# Refining a nanobody against an ArsR-type protein

The target was an HTH arsR-type domain-containing protein from Entotheonella, or possibly one domain of it.

Target sequence: MKPIVDLIETETLPRYSDAFKALGHPARLQIFFFLVTKGAEGGNVSEIKAHVGIPDSTLSHHLETLRHAQLLHSDKQQQWIYYRVNVEMTNDLVRLLTACC

Starting nanobody (VHH): QVQLQESGGGSVQAGGSLKLSCAASGRTSGLIEMGWFRQAPGQDREFVATIILGFLTVYADSVKGRFTISRDNAKNTGYLQMNSLKPEDTAVYYCAATENIGLRKPEDADYWGQGTQVTVSS

Backbone model:
């Protein structure tokens, strides 16, 4: 792994900072990790709600926070909205945190 | 470069148990997922289970509740505990690993083991 200083461009650091801030909430961590296990198909709002167990309005806010931070993508299929993990961003964050090792 | 070595395969009667091991060596710090696929004669390799980031687990529906995947970080070794085995579980089991999120299809794997035979007799 290259030294972390050489891999971080000035323009990318705000994106990573925003992603970490979005993950800095217990409910958003639960949502994110659940969606990691769902893979490329992702999960709809009902599945996410069943897993996390929080009110609809709060869940909607958390999903938008994660999507805005580019941690999730959303996709509309007929009457359902599906969320899935942004694989590229996720891989980048993992590599950033493990560069020392 | 990462090398994967499976062990623990063998023959067992239906209802029995086996535990497979997958030892990883080389530059293993970049591995995000370790998992198992299996291939029965005349079939494609199919997903069995994966462990993500060392703690999140995903199972194929056909093995859910019977198989348990785990990882020993100190030994860089993954395990697949297989209980309540059925003749349909007979296959060559392959350890797989990737440096990316999303190990679900054979093309997702960056590294493969050589495979270990599991045979379940009636």

The site lay mainly on two helical stretches of the target. One presented F33, V36 and T37, chiefly to the nanobody's CDR2. The other offered T90 and the polar N91 and R95 to CDR3, and V94 to CDR1 and CDR2. Numbering is sequential along each chain and follows no antibody scheme.

All structures and outcomes here were computed, and experiments might tell a different story.

## 1. T57P+N100D

In the starting nanobody, T57 of CDR2 grazed target T37, while N100 of CDR3 hydrogen-bonded to target N91 and R95. Changing both gave a predicted loss, and the start remained the running best.

P57 made no steady contact, and D100 held only N91. Binder L56 also lost target V36 and T37, and binder S29 its hydrogen bond to target C101. Proline may have distorted CDR2, though this design could not separate the changes.

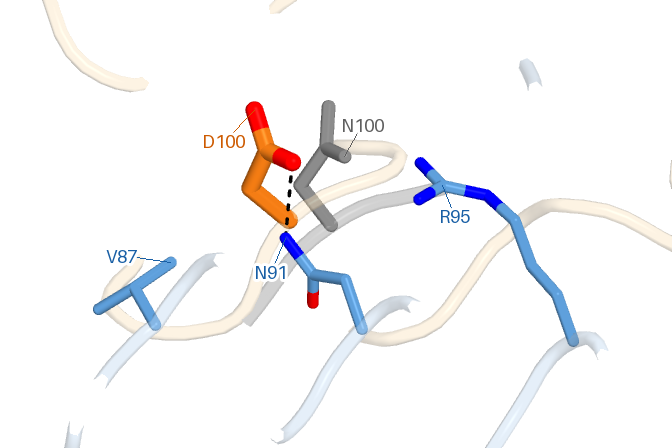
N100D, with the old side chain gray, the new one orange, and target V87, N91 and R95 blue. These views use one predicted model apiece and draw its polar contacts as dashes; the discussion ignores those that don't recur across predictions.

## 2. G102F

This change put an aromatic ring on CDR3's G102, which had no steady contact with the target. The design scored above the start and became the running best.

F102 lay against target V36, G39, A40 and V87, and binder I101 gained contact with V87. The ring probably covered a nonpolar patch that glycine had left exposed.

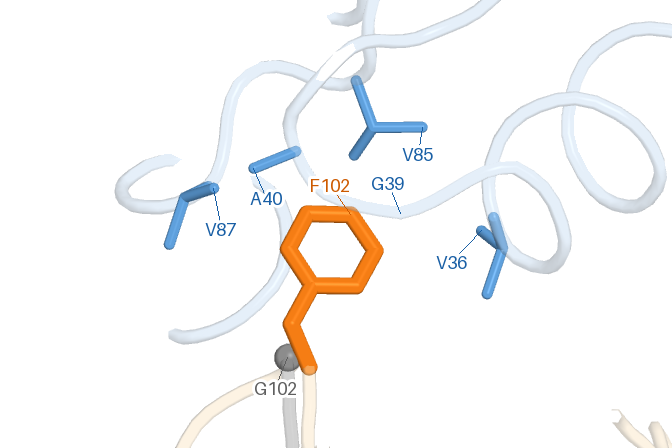
G102F with target V36, G39, A40, V85 and V87.

## 3. F102Y

Tyrosine added a hydroxyl to the ring resting on target V36, G39, A40 and V87. The change was predicted to be harmless but no improvement, so F102 stayed.

Y102 kept those contacts and hydrogen-bonded to the G39 backbone. That bond may only have repaid the cost of taking the hydroxyl out of water.

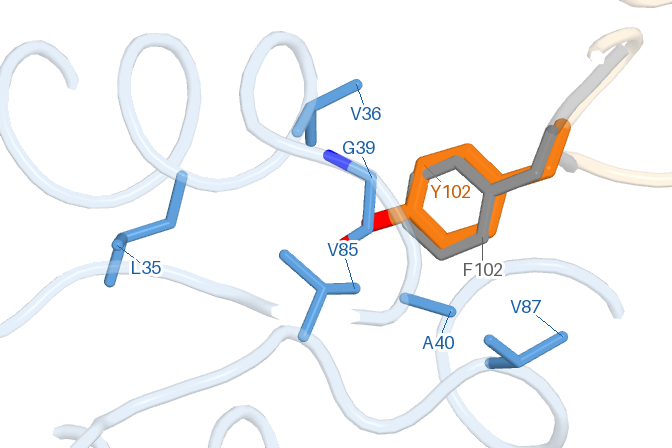
F102Y with target V36, G39, A40, V87 and their neighbours.

## 4. I101G

Binder I101, here replaced by glycine, touched target V36, V87 and T90 and hydrogen-bonded through its backbone to N91. The predicted loss against the running best was large.

G101 only brushed V87 and N91, and the backbone bond was gone. The side chain likely both buried nonpolar surface and positioned the main chain, which glycine would leave more flexible.

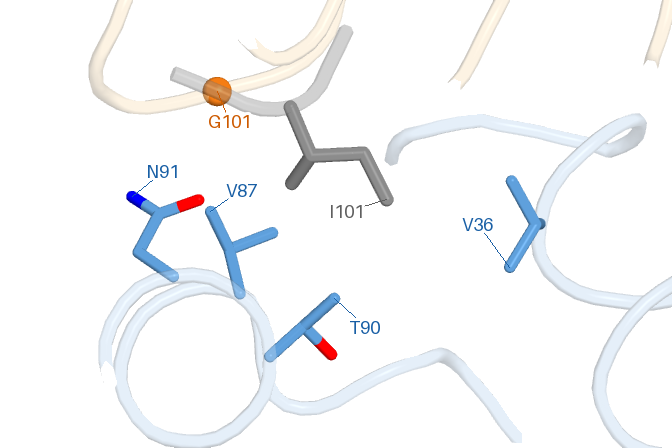
I101G with target V36, V87, T90 and N91.

## 5. S29D+L56I

In the running best, S29 of CDR1 skimmed target T98 and C101, while L56 of CDR2 spanned target F33, V36 and T37. With both changed, the design was a poorer predicted binder.

D29 found no steady partner, and I56 retained only F33. Isoleucine branches nearer the backbone than leucine and may have fitted this helix face less well, although the new charge at 29 could also have contributed.

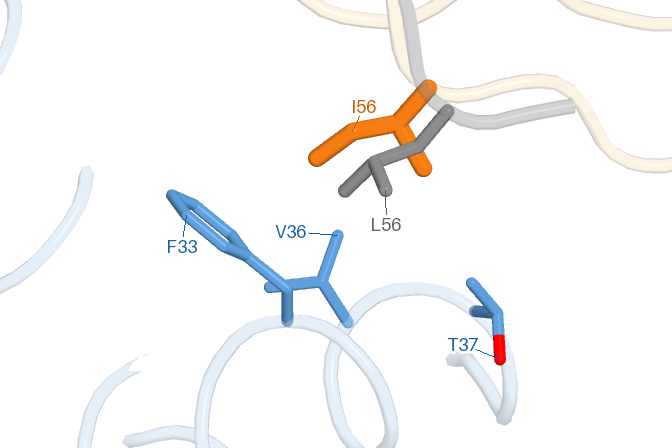
L56I with target F33, V36 and T37.

## 6. N100D

This time aspartate alone replaced the binder asparagine that hydrogen-bonded to target N91 and R95. The design scored about level with the running best and was not kept.

D100 rested against N91 and formed a salt bridge with R95, apparently an even trade for the hydrogen bonds. That cast suspicion on T57P in design 1, though the background there lacked F102.

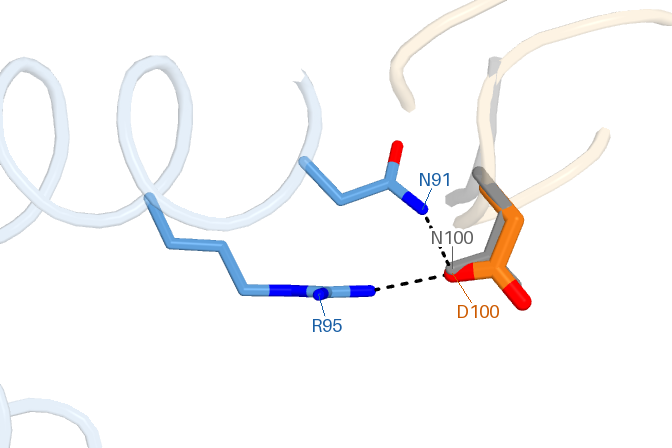
N100D with target N91 and R95.

## 7. F55L+L56P

Both of these CDR2 positions touched target F33, and L56 also reached V36 and T37. The double change scored far below the running best.

L55 scarcely met F33, and P56 kept only T37. Binder I52 also lost target V36, and binder R104 its bond to the T37 backbone. Such widespread losses suggested that proline had reshaped the loop, perhaps compounded by removal of the ring at 55.

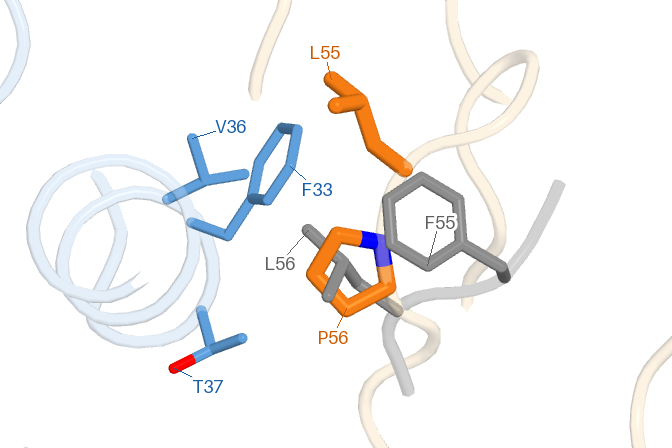
F55L+L56P with target F33, V36 and T37.

## 8. N100S+I101L

In CDR3, N100 hydrogen-bonded to target N91 and R95, while I101 contacted V36, V87 and T90. Together the changes were predicted to be helpful, and both joined F102 in the running best.

S100 bonded to N91 alone. L101 kept V87, T90 and the backbone bond to N91, but not V36. These reduced contacts did not explain the gain, and neither change could be credited separately.

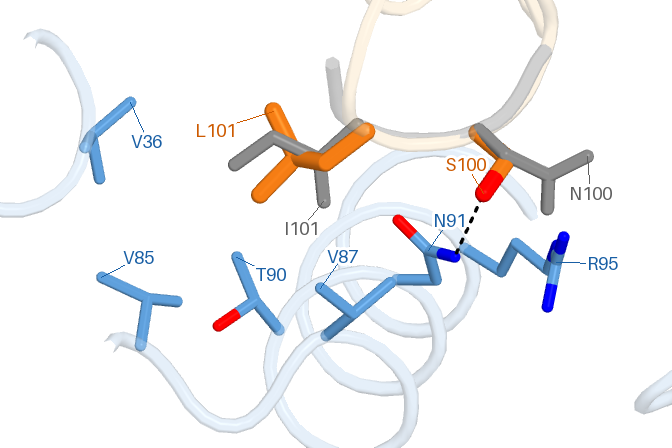
N100S+I101L with target V36, V85, V87, T90, N91 and R95.

## 9. L56F

A phenylalanine replaced the binder leucine lying across target F33, V36 and T37. By the score, the result was inferior to the running best.

F56 touched only F33, and neighbouring binder F55 lost its own contact with that residue. The ring probably fitted poorly and crowded its neighbour. As with isoleucine, being hydrophobic did not seem enough here.

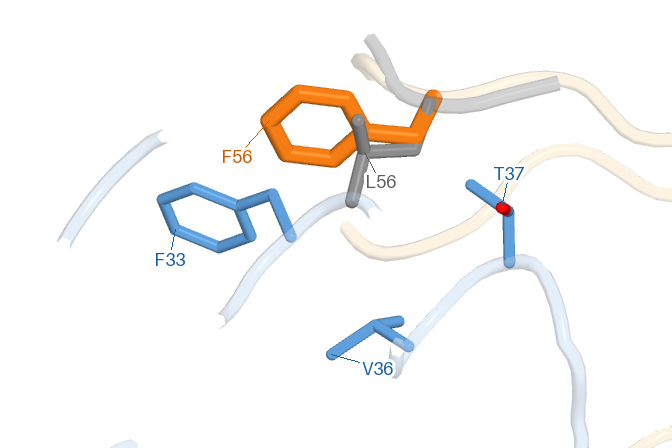
L56F with target F33, V36 and T37.

## 10. F55W+R104H

Binder F55 leaned on target F33, and R104 of CDR3 hydrogen-bonded to the backbone of target V36 and T37. Changing the pair was predicted to be harmful.

W55 still met F33, but H104 only grazed target T37, K38 and G39. Histidine was probably too short to replace arginine's backbone bonds, though a cost from the bulkier tryptophan could not be excluded.

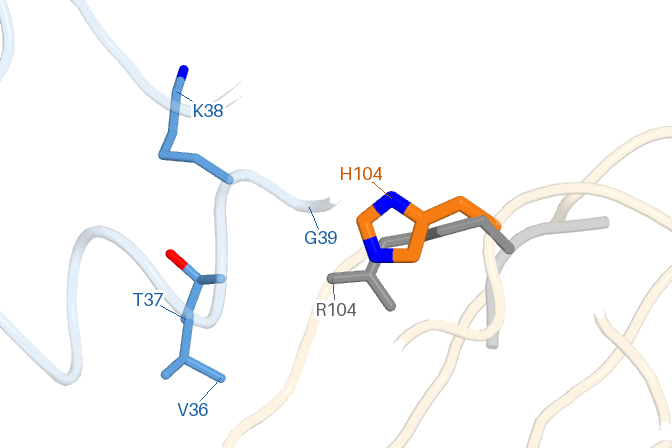
R104H with target V36, T37, K38 and G39.

## 11. L53T

L53 of CDR2, which sat against target V94, became a smaller, more polar threonine. The design scored below the running best.

T53 had no lasting contact with the target. The likely cost was the lost hydrophobic contact with the valine, which offers no side-chain partner for a hydroxyl.

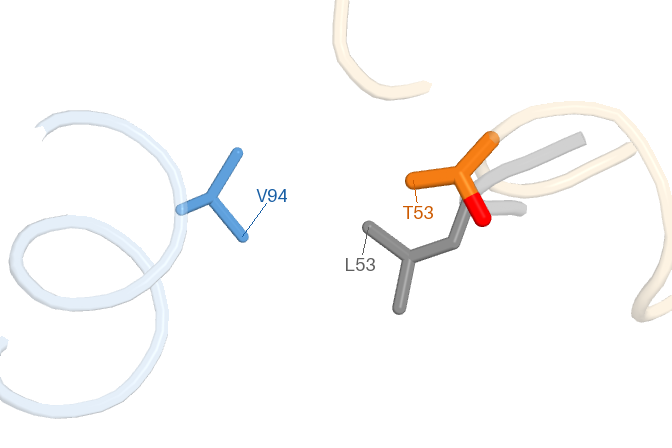
L53T with target V94.

## 12. L101N

Asparagine replaced binder L101, which contacted target V87 and T90 and made a backbone bond to N91. This design was a far poorer predicted binder than the running best.

N101 barely reached V87. Binder S100 lost its bond to N91, and F102 exchanged target A40 for V85. Since asparagine approaches leucine in size, this result and I101G together suggested that the position needed nonpolar bulk to seat CDR3.

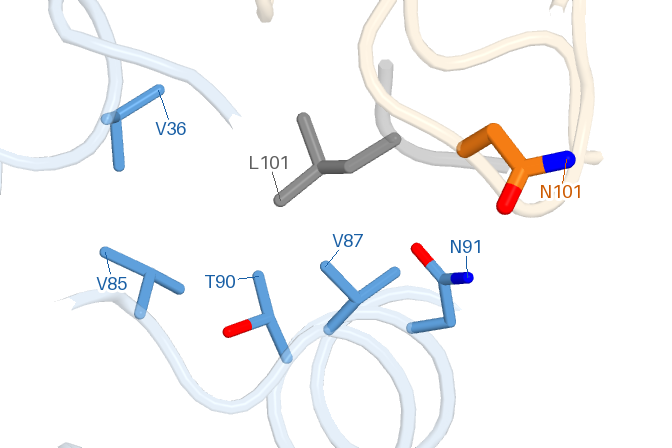
L101N with target V36, V85, V87, T90 and N91.

## 13. L101I+F102L

Binder L101 lay on target V87 and T90, and F102 covered V36, G39, A40 and V87. Restoring isoleucine at the first and placing leucine at the second brought a predicted loss.

I101 kept that position's contacts and added target V85, whereas L102 fell short of V36. Losing the ring was a plausible cause, but the design also undid part of the earlier N100S+I101L pair.

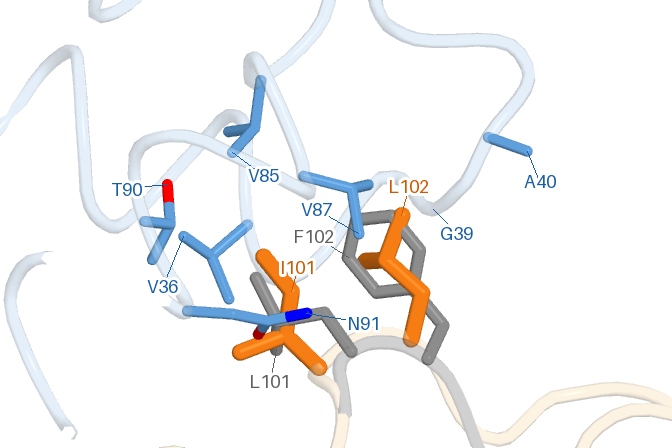
L101I+F102L with target V36, G39, A40, V85, V87, T90 and N91.

## 14. L53F

Binder L53, whose only partner was target V94, was changed to phenylalanine. The design was superior by the score and became the running best.

F53 kept V94 and also reached target F33, V36 and T90, bridging both helical stretches. The order of threonine, leucine and phenylalanine suggested a hydrophobic space that the largest of them filled best.

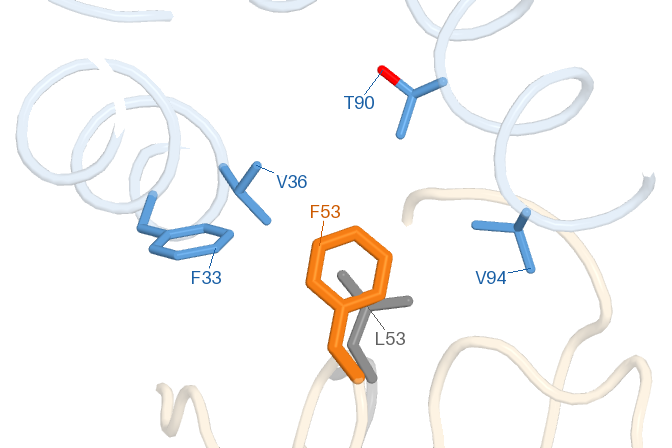
L53F with target F33, V36, T90 and V94.

## 15. I32Y+I52E

I32 of CDR1 contacted target N91 and V94, and I52 of CDR2 touched target V36. Replacing both was predicted to be very harmful.

The nanobody could not be placed with confidence, so no new contacts could be read. A charge beside V36, an oversized ring at 32, or both might have disrupted the fit.

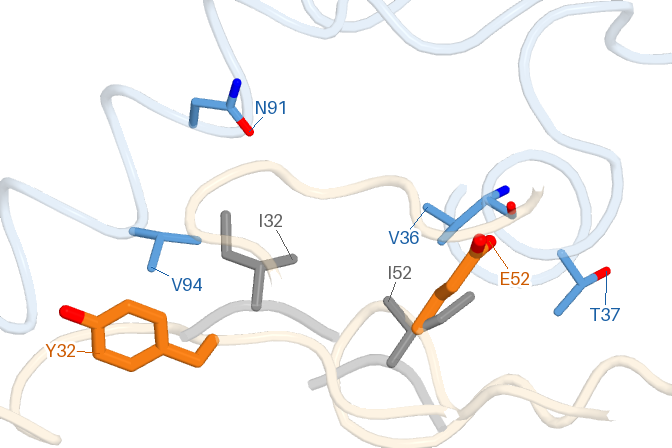
I32Y+I52E laid onto the earlier design's pose, with target V36, T37, N91 and V94.

## 16. F55L+R104K

In the running best, F55 rested on target F33, and R104 hydrogen-bonded to the target's T37 backbone. The two changes made a poorer predicted binder.

Neither L55 nor K104 held a steady contact. Positive charge alone apparently could not preserve arginine's bond, nor leucine the ring's contact, but their shares of the loss remained unknown.

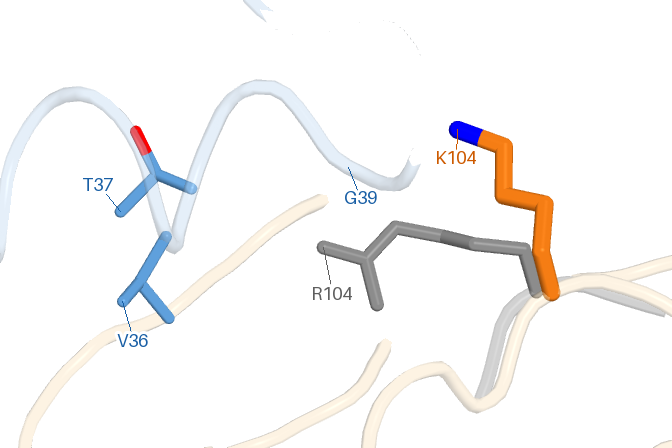
R104K with target V36, T37 and G39.

## What this target wants from a binder

The best design overall was design 14, carrying L53F+N100S+I101L+G102F. It scored far above the start, and its predicted interface was confident.

Final sequence: QVQLQESGGGSVQAGGSLKLSCAASGRTSGLIEMGWFRQAPGQDREFVATIIFGFLTVYADSVKGRFTISRDNAKNTGYLQMNSLKPEDTAVYYCAATESLFLRKPEDADYWGQGTQVTVSS

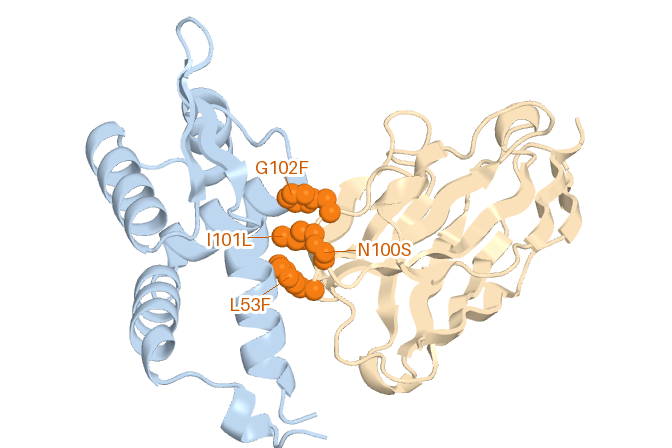
The final complex, with the target pale blue, the binder pale orange and the side chains that differ from the start as orange spheres.

The predictions favored a hydrophobic core built on three binder positions: phenylalanine at 53 to bridge the helical stretches, leucine or isoleucine at 101 against target V87 and T90, and phenylalanine or tyrosine at 102 over target V36, G39, A40 and V87.

Around that core, they favored keeping L56 across target F33, V36 and T37. They also supported F55 beside target F33, R104 for its bond to the target backbone, and I32 and I52, although these were changed only in pairs. Position 100 accepted small polar residues facing target N91, and a salt bridge to R95 brought no predicted gain.

The predictions argued most strongly against glycine or a polar residue at 101, and against F55L+L56P and I32Y+I52E. They also disfavored a small polar residue at 53 and a ring at 56, and both designs that put proline into CDR2 scored lower. Added bulk appeared useful where it reached uncovered nonpolar surface without displacing a neighbour.